# Interface mutations in a minibinder against a Cytophagia glutaredoxin

The target was a glutaredoxin from Cytophagia.

Target sequence: MQFHPNEMFLLYNPQSSDGKKTKAMALDICSNINEVDSLNEKFGPTYWKEVITMLGVEPMALLDQSHPDFKSKVGSQTYTMTGWLDVIMHNPQLIKNPIAIFNGKAIICHQPADILKLGTPKSASKVLPHLKREE

Starting binder: MKSPEELYHIGKRIAFEYLFKNNPLYSALNEGDDNHTDEVFAQLRKDARALAVELMEEMMEEQRRAQ

The two are predicted to dock like this:
Amino acid sequence: MQFHPNEMFLLYNPQSSDGKKTKAMALDICSNINEVDSLNEKFGPTYWKEVITMLGVEPMALLDQSHPDFKSKVGSQTYTMTGWLDVIMHNPQLIKNPIAIFNGKAIICHQPADILKLGTPKSASKVLPHLKREE
Amino acid sequence: MKSPEELYHIGKRIAFEYLFKNNPLYSALNEGDDNHTDEVFAQLRKDARALAVELMEEMMEEQRRAQ
Repeated sequence: MQFHPNEMFLLYNPQSSDGKKTKAMALDICSNINEVDSLNEKFGPTYWKEVITMLGVEPMALLDQSHPDFKSKVGSQTYTMTGWLDVIMHNPQLIKNPIAIFNGKAIICHQPADILKLGTPKSASKVLPHLKREE
Repeated sequence: MKSPEELYHIGKRIAFEYLFKNNPLYSALNEGDDNHTDEVFAQLRKDARALAVELMEEMMEEQRRAQ
């Protein structure tokens, strides 16, 4: 499964204040957003494996260890990749959000403004044309 | 020494965080009608970009003075 280069993948909670703020800022980066409700996604294990790979993290890093269900659903056990993907697929409430992927870069947002890390300084040229001066 | 584009990028994060915290129009946006939210968020992005330009210009001035 590949992520489209001109589309932002945004896994978030659209009912939350932080989710709404994150989307508002994401629209400053990209108008073409594939919005996915974090509690209503049905991704398969191949999709999640791609997400983990792009994030460059261990699978546990996708999970909210402070969630009340974490201890009972995950515990302190070490899982294989297949085991981690099974945990992720069956426990969407444990998955951290927002997660965003854009133009080959993936992040987990710990706060709404983290989404702006997917923007680049070169995109500023669209807003600041008077700063495009030749030498 | 940072470029104007890099300073704008830094300023934009500061601007969004400031507006969400301190502007009553934006700080109360946690509940309500999605249609009204879309229009308000479009204005928020406009305000954030304008403030980011001002912050960038201030930071450029500070860089020049620190030389």

All structures and changes in binding described here were predicted by computation, not measured.

## Helix 1, the loop and helix 2

The first mutant was E6Y+L29F. Binder E6, in helix 1, had rested against target P121, while L29, in the loop, had only grazed target S17. With E6Y+L29F, the binder was predicted to hold the target far more firmly, and it became the working design. Y6 made little contact, but F29 lay against target K20, K21 and A24 and formed a backbone hydrogen bond to S17. Its ring probably suited the nonpolar surface offered by alanine and the lysine stems.

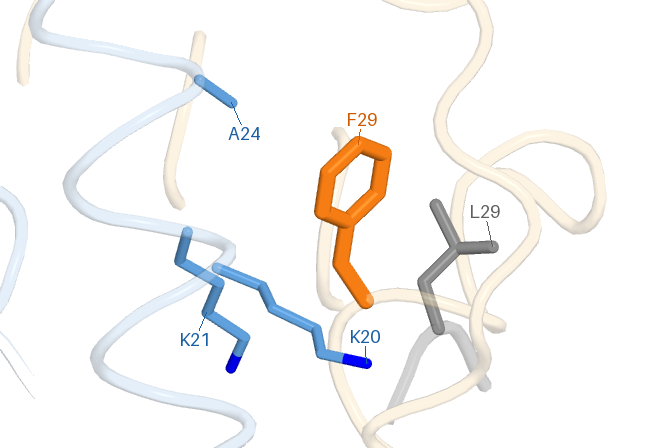
L29F beside target K20, K21 and A24, with the old side chain gray, the new one orange and target residues blue. Here and below, any dashes link polar atoms that lie close in one sampled model; the discussion ignores those that don't recur across predictions.

H9E+R13E altered helix 1, where H9 had touched target G119, and R13 had contacted target A113 and formed a salt bridge with D114. In this binder, the pair sharply reduced predicted binding and was discarded. E9 skimmed target L116 and T120, and E13 kept only the A113 contact. Added negative charge near the acidic D114 was a likely cause.

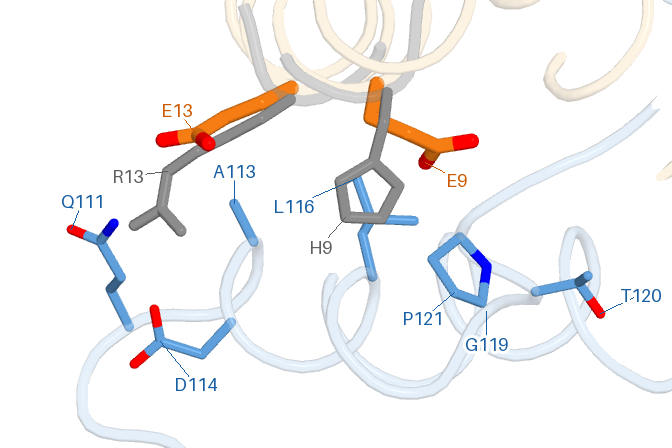
H9E+R13E with target A113, D114, L116, G119 and T120.

F20A+F41V replaced two aromatic residues: F20 in helix 1 had covered target K21 and M25, and F41 in helix 2 had covered target K23, A24 and L27. For this mutant, modelled binding deteriorated greatly, and it was dropped. The binder could not be placed reliably, so its contacts were unknown. The smaller side chains presumably left this target helix poorly covered.

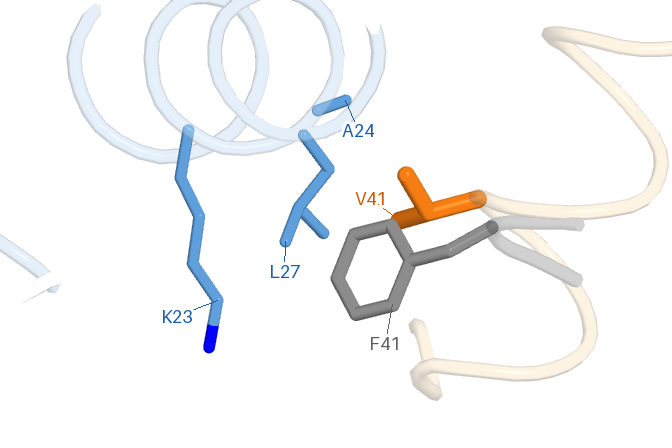
F41V superimposed on the earlier pose, with target K23, A24 and L27.

F20A+E31Q again removed the ring lying on target K21 and M25, and changed loop residue E31, which had brushed target S17. In the computed complex, this was a strongly affinity-reducing change and was not kept. Again no reliable pose emerged. The shared F20A was the likeliest cause, although it was never tested alone.

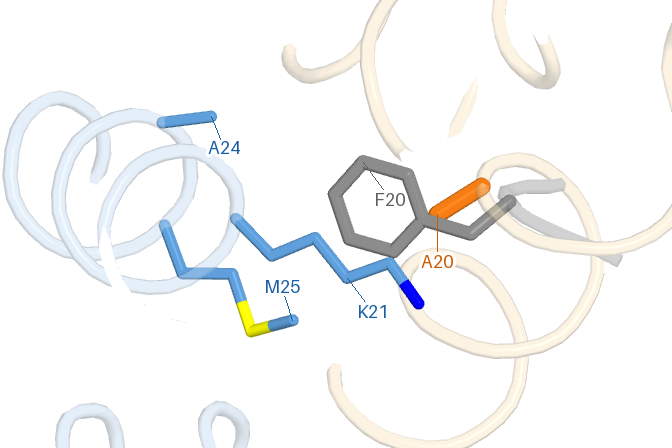
F20A superimposed on the earlier pose, with target K21, A24 and M25.

G32D+F41Y changed loop residue G32, whose backbone had hydrogen-bonded to target K20, and F41, the ring over target K23, A24 and L27. In simulations, this mutant was predicted to bind more favorably than the working design, and it took that design's place. Y41 kept the ring's contacts, while D32 met target S16 and hydrogen-bonded to the S17 backbone. The backbones of binder A28 and E31 now bonded to target K20. A better-anchored loop may have explained the gain, though neither mutation was isolated.

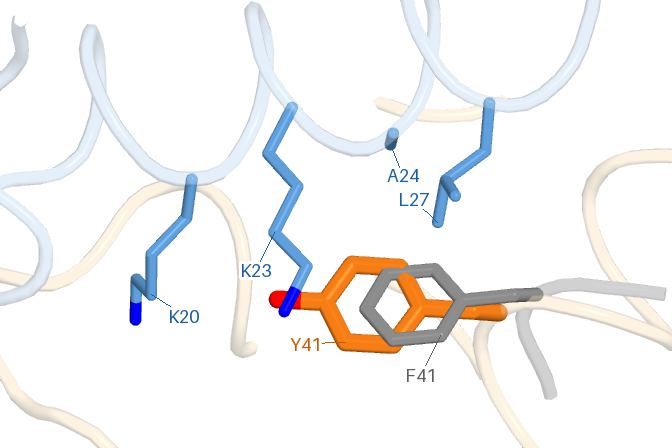
F41Y with target K20, K23, A24 and L27.

## The start of helix 1 and the polar loop residues

Y6E+E31S reverted Y6, which had scarcely reached target P121, and shortened E31, whose backbone had bonded to target K20. With these mutations, the binder was predicted to hold the target about as firmly, and the working design stood. E6 rested on P121 and S31 kept the backbone bond, which needed no particular side chain. The harmless reversion suggested that L29F had supplied most of the first mutant's gain.

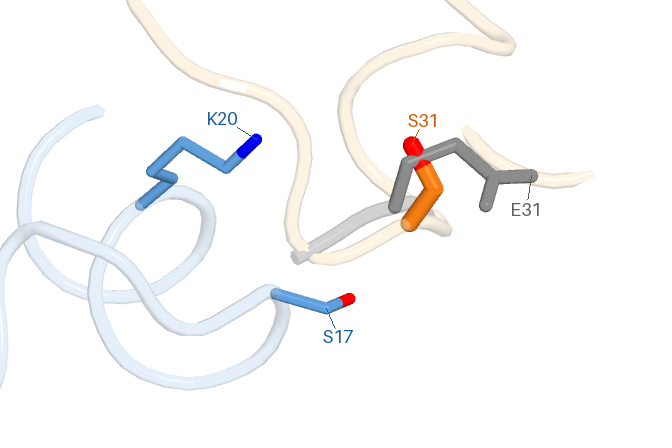
E31S with target S17 and K20.

H9Q+E31S combined the same loop mutation near target K20 with replacement of H9, which had sat against target G119. In this binder, the pair did not appreciably alter predicted binding and was not adopted. Q9 lightly touched target L116, T120, S123 and A124, and S31 again retained its bond. The histidine therefore seemed dispensable.

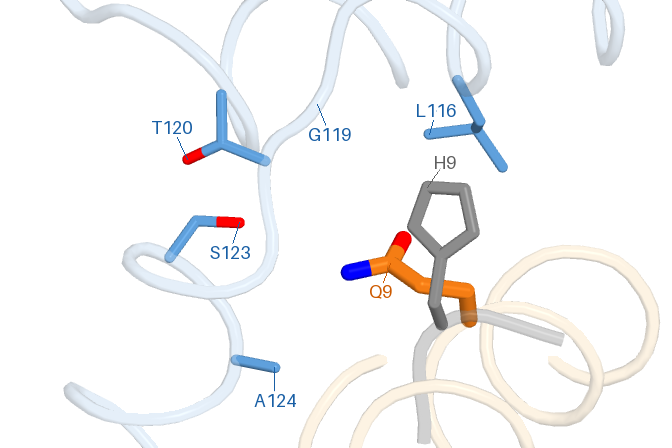
H9Q with target L116, G119, T120, S123 and A124.

Y6M+D33E changed Y6, at the edge of target P121, and loop residue D33, which had made backbone hydrogen bonds to target Q15 and K20 and a salt bridge with K20. For this mutant, modelled binding persisted essentially unchanged, so the working design was retained. M6 settled against P121, and E33 kept the backbone bonds without the salt bridge, which apparently contributed little.

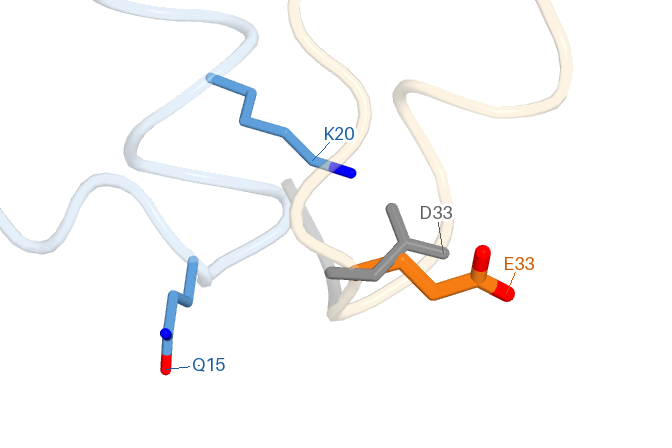
D33E with target Q15 and K20.

## The loop and its flanking helices

F29Y+N35Y altered F29, which had bonded to target S17 and lain over K20, K21 and A24, and loop residue N35, which had grazed K20. In the computed complex, this was a strongly affinity-reducing change and was rejected. Neither tyrosine maintained contact with the target, and binder A28 and E31 lost their bonds to K20. The added hydroxyl at position 29 may have fitted poorly, or Y35 may have disturbed the loop.

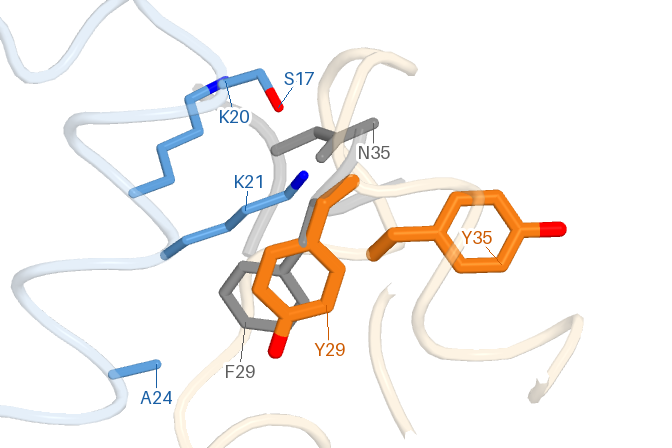
F29Y+N35Y with target S17, K20, K21 and A24.

K12N+D32N neutralized K12 in helix 1, the salt-bridge partner of target D28, and D32, which had engaged target S16 and S17. In simulations, this mutant was predicted to bind far less favorably than the working design and was set aside. Its placement was too uncertain to assign contacts. Loss of the charge pair with D28 was a plausible cause, but D32N could have contributed.

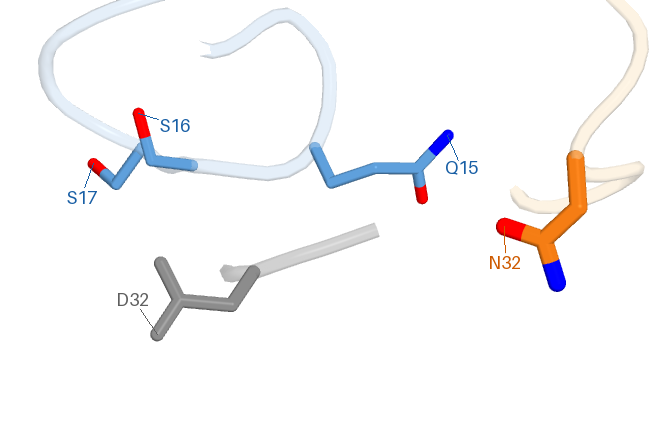
D32N superimposed on the earlier pose, with target Q15, S16 and S17.

E31S+L44D changed E31, bonded through its backbone to target K20, and L44 in helix 2, which had only just reached target A24. With E31S+L44D, the binder was predicted to hold the target far less firmly, and the mutant was discarded. The pose shifted, leaving neither new residue in stable contact. Because E31S had been tolerated earlier, L44D was the probable cause, perhaps through a charge disrupting the binder's own hydrophobic packing.

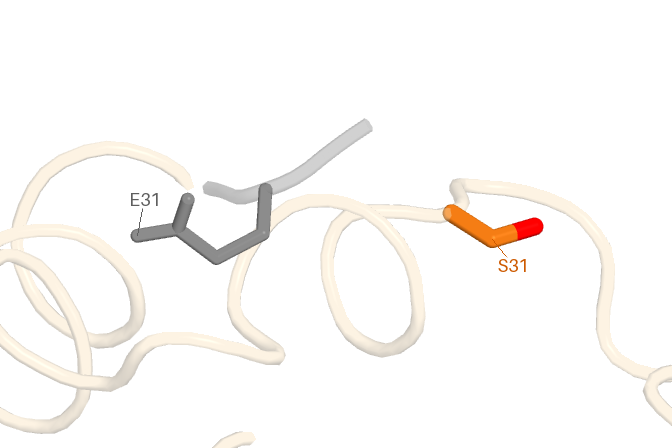
E31S, with the earlier binder superimposed on the mutant's pose and no target residues drawn.

## The helical faces and the loop backbone

R13S+R45V replaced R13, which had engaged target Q111, A113 and D114, and R45 in helix 2, which had lain along target L27 and D28. In this binder, the pair left predicted binding about the same and was not carried forward. S13 only brushed target A113 and L116, whereas V45 preserved the L27 and D28 contacts. The R13 salt bridge thus appeared optional, suggesting that H9E+R13E had suffered more from its added acids.

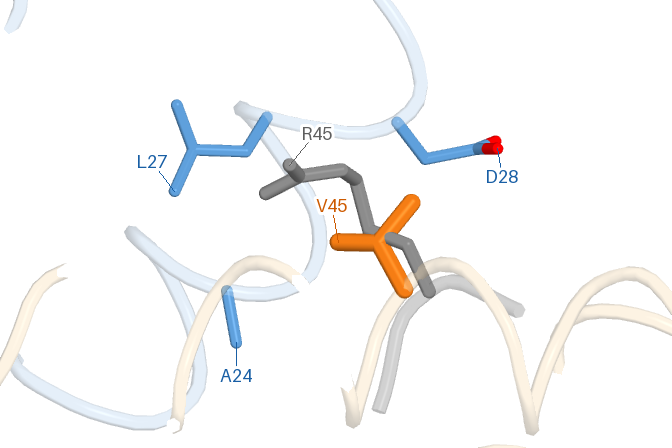
R45V with target A24, L27 and D28.

A28P+D32P put prolines into the loop, where the A28 backbone had bonded to target K20 and D32 had contacted target S16 and S17. For this mutant, modelled binding remained much as before, and the working design stood. P28 kept its bond, while P32 made only glancing contacts. New backbone bonds from binder N30 to target S17 and from binder D34 to target K20 may have compensated.

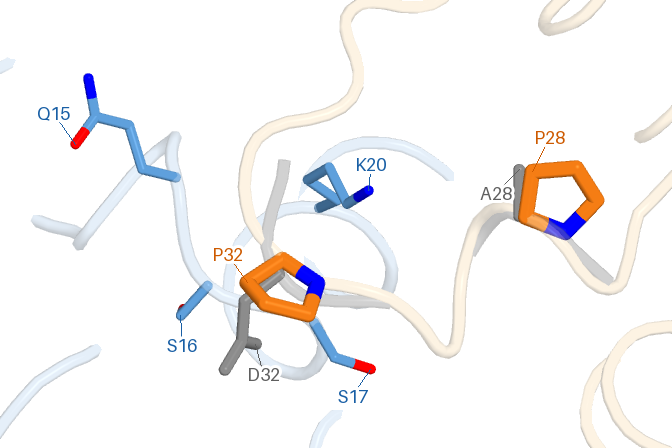
A28P+D32P with target Q15, S16, S17 and K20.

Y8F+R45Q changed Y8 in helix 1, which had rested on target A124 and L128, and R45, beside target L27 and D28. In the computed complex, this was a roughly affinity-neutral change and was not adopted. F8 kept the ring's contacts, implying that the hydroxyl was unnecessary. Q45 stayed against D28 and hydrogen-bonded to the L27 backbone.

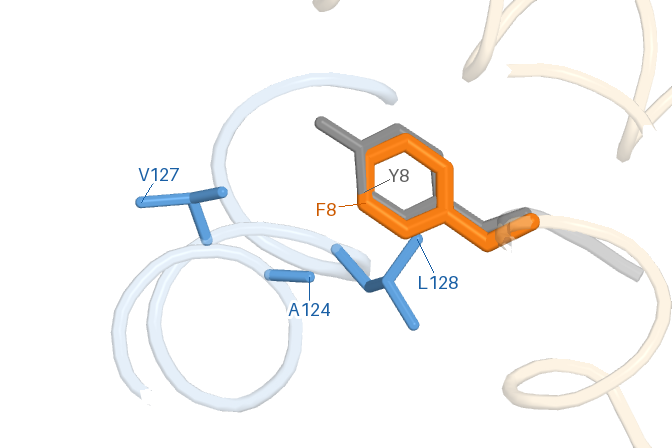
Y8F with target A124, V127 and L128.

R13Y+F29H replaced the arginine facing target Q111, A113 and D114 and the ring covering target K20, K21 and A24. In simulations, this mutant was predicted to bind far less favorably than the working design and was dropped. Y13 still bonded to Q111 and contacted target A113 and L116, but H29 retained only its backbone bond to target S17. Since position 13 had tolerated serine, the more polar ring at position 29 was the likelier cause.

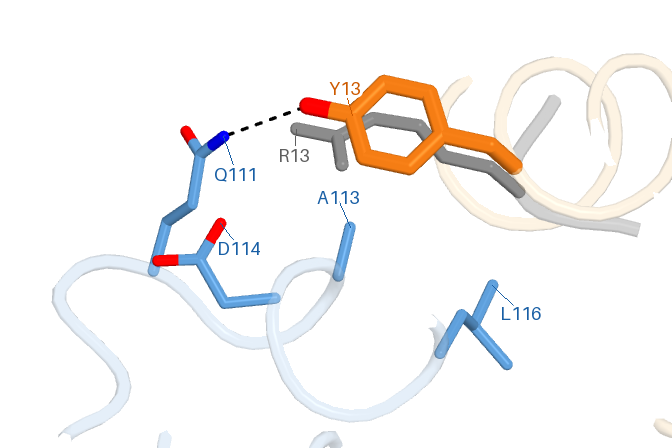
R13Y with target Q111, A113, D114 and L116.

E17D+D33F changed E17 in helix 1, which had grazed target A113, and D33, which had bonded to target Q15 and K20. With E17D+D33F, the binder was predicted to hold the target about as firmly, and the working design was retained. D17 skimmed target M25. F33 lost the K20 interactions but kept the Q15 backbone bond and lay against Q15, possibly offsetting the loss.

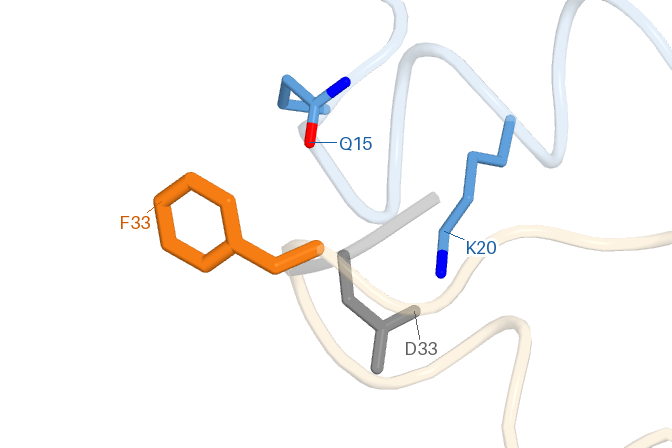
D33F with target Q15 and K20.

## The whole interface

The best design was E6Y+L29F+G32D+F41Y. Its interface was modelled with confidence, and its predicted binding was far better than that of the starting binder.

Final sequence: MKSPEYLYHIGKRIAFEYLFKNNPLYSAFNEDDDNHTDEVYAQLRKDARALAVELMEEMMEEQRRAQ

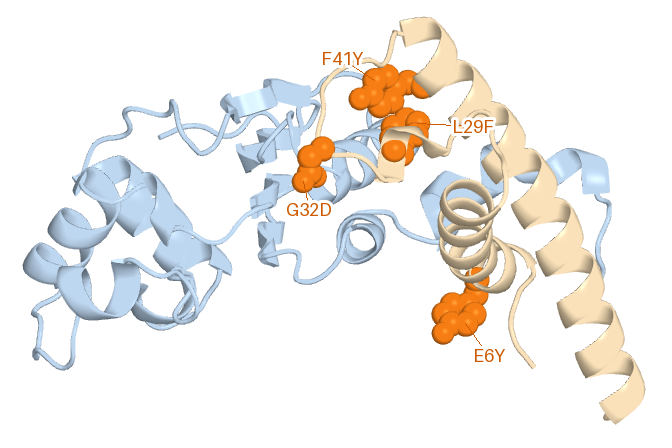
The final complex, with the target pale blue, the binder pale orange and side chains that differ from the start shown as orange spheres.

The predictions favored aromatic cover of the target helix from K20 to D28. This came from binder phenylalanines at positions 20 and 29 and a ring at 41 (tyrosine in the best design), alongside the untested F16. They also favored a loop that offered backbone hydrogen bonds to target Q15, S17 and K20, with aspartate or proline acceptable at binder position 32, and probably a positive charge at binder position 12 opposite target D28. Binder positions 6, 31, 33 and 45 accepted varied side chains.

Because mutations came in pairs, individual liabilities remained inferences. The predictions disfavored small side chains in place of the binder's central rings, more polar rings at position 29, acids at positions 9 and 13 together, and a negative charge in place of L44.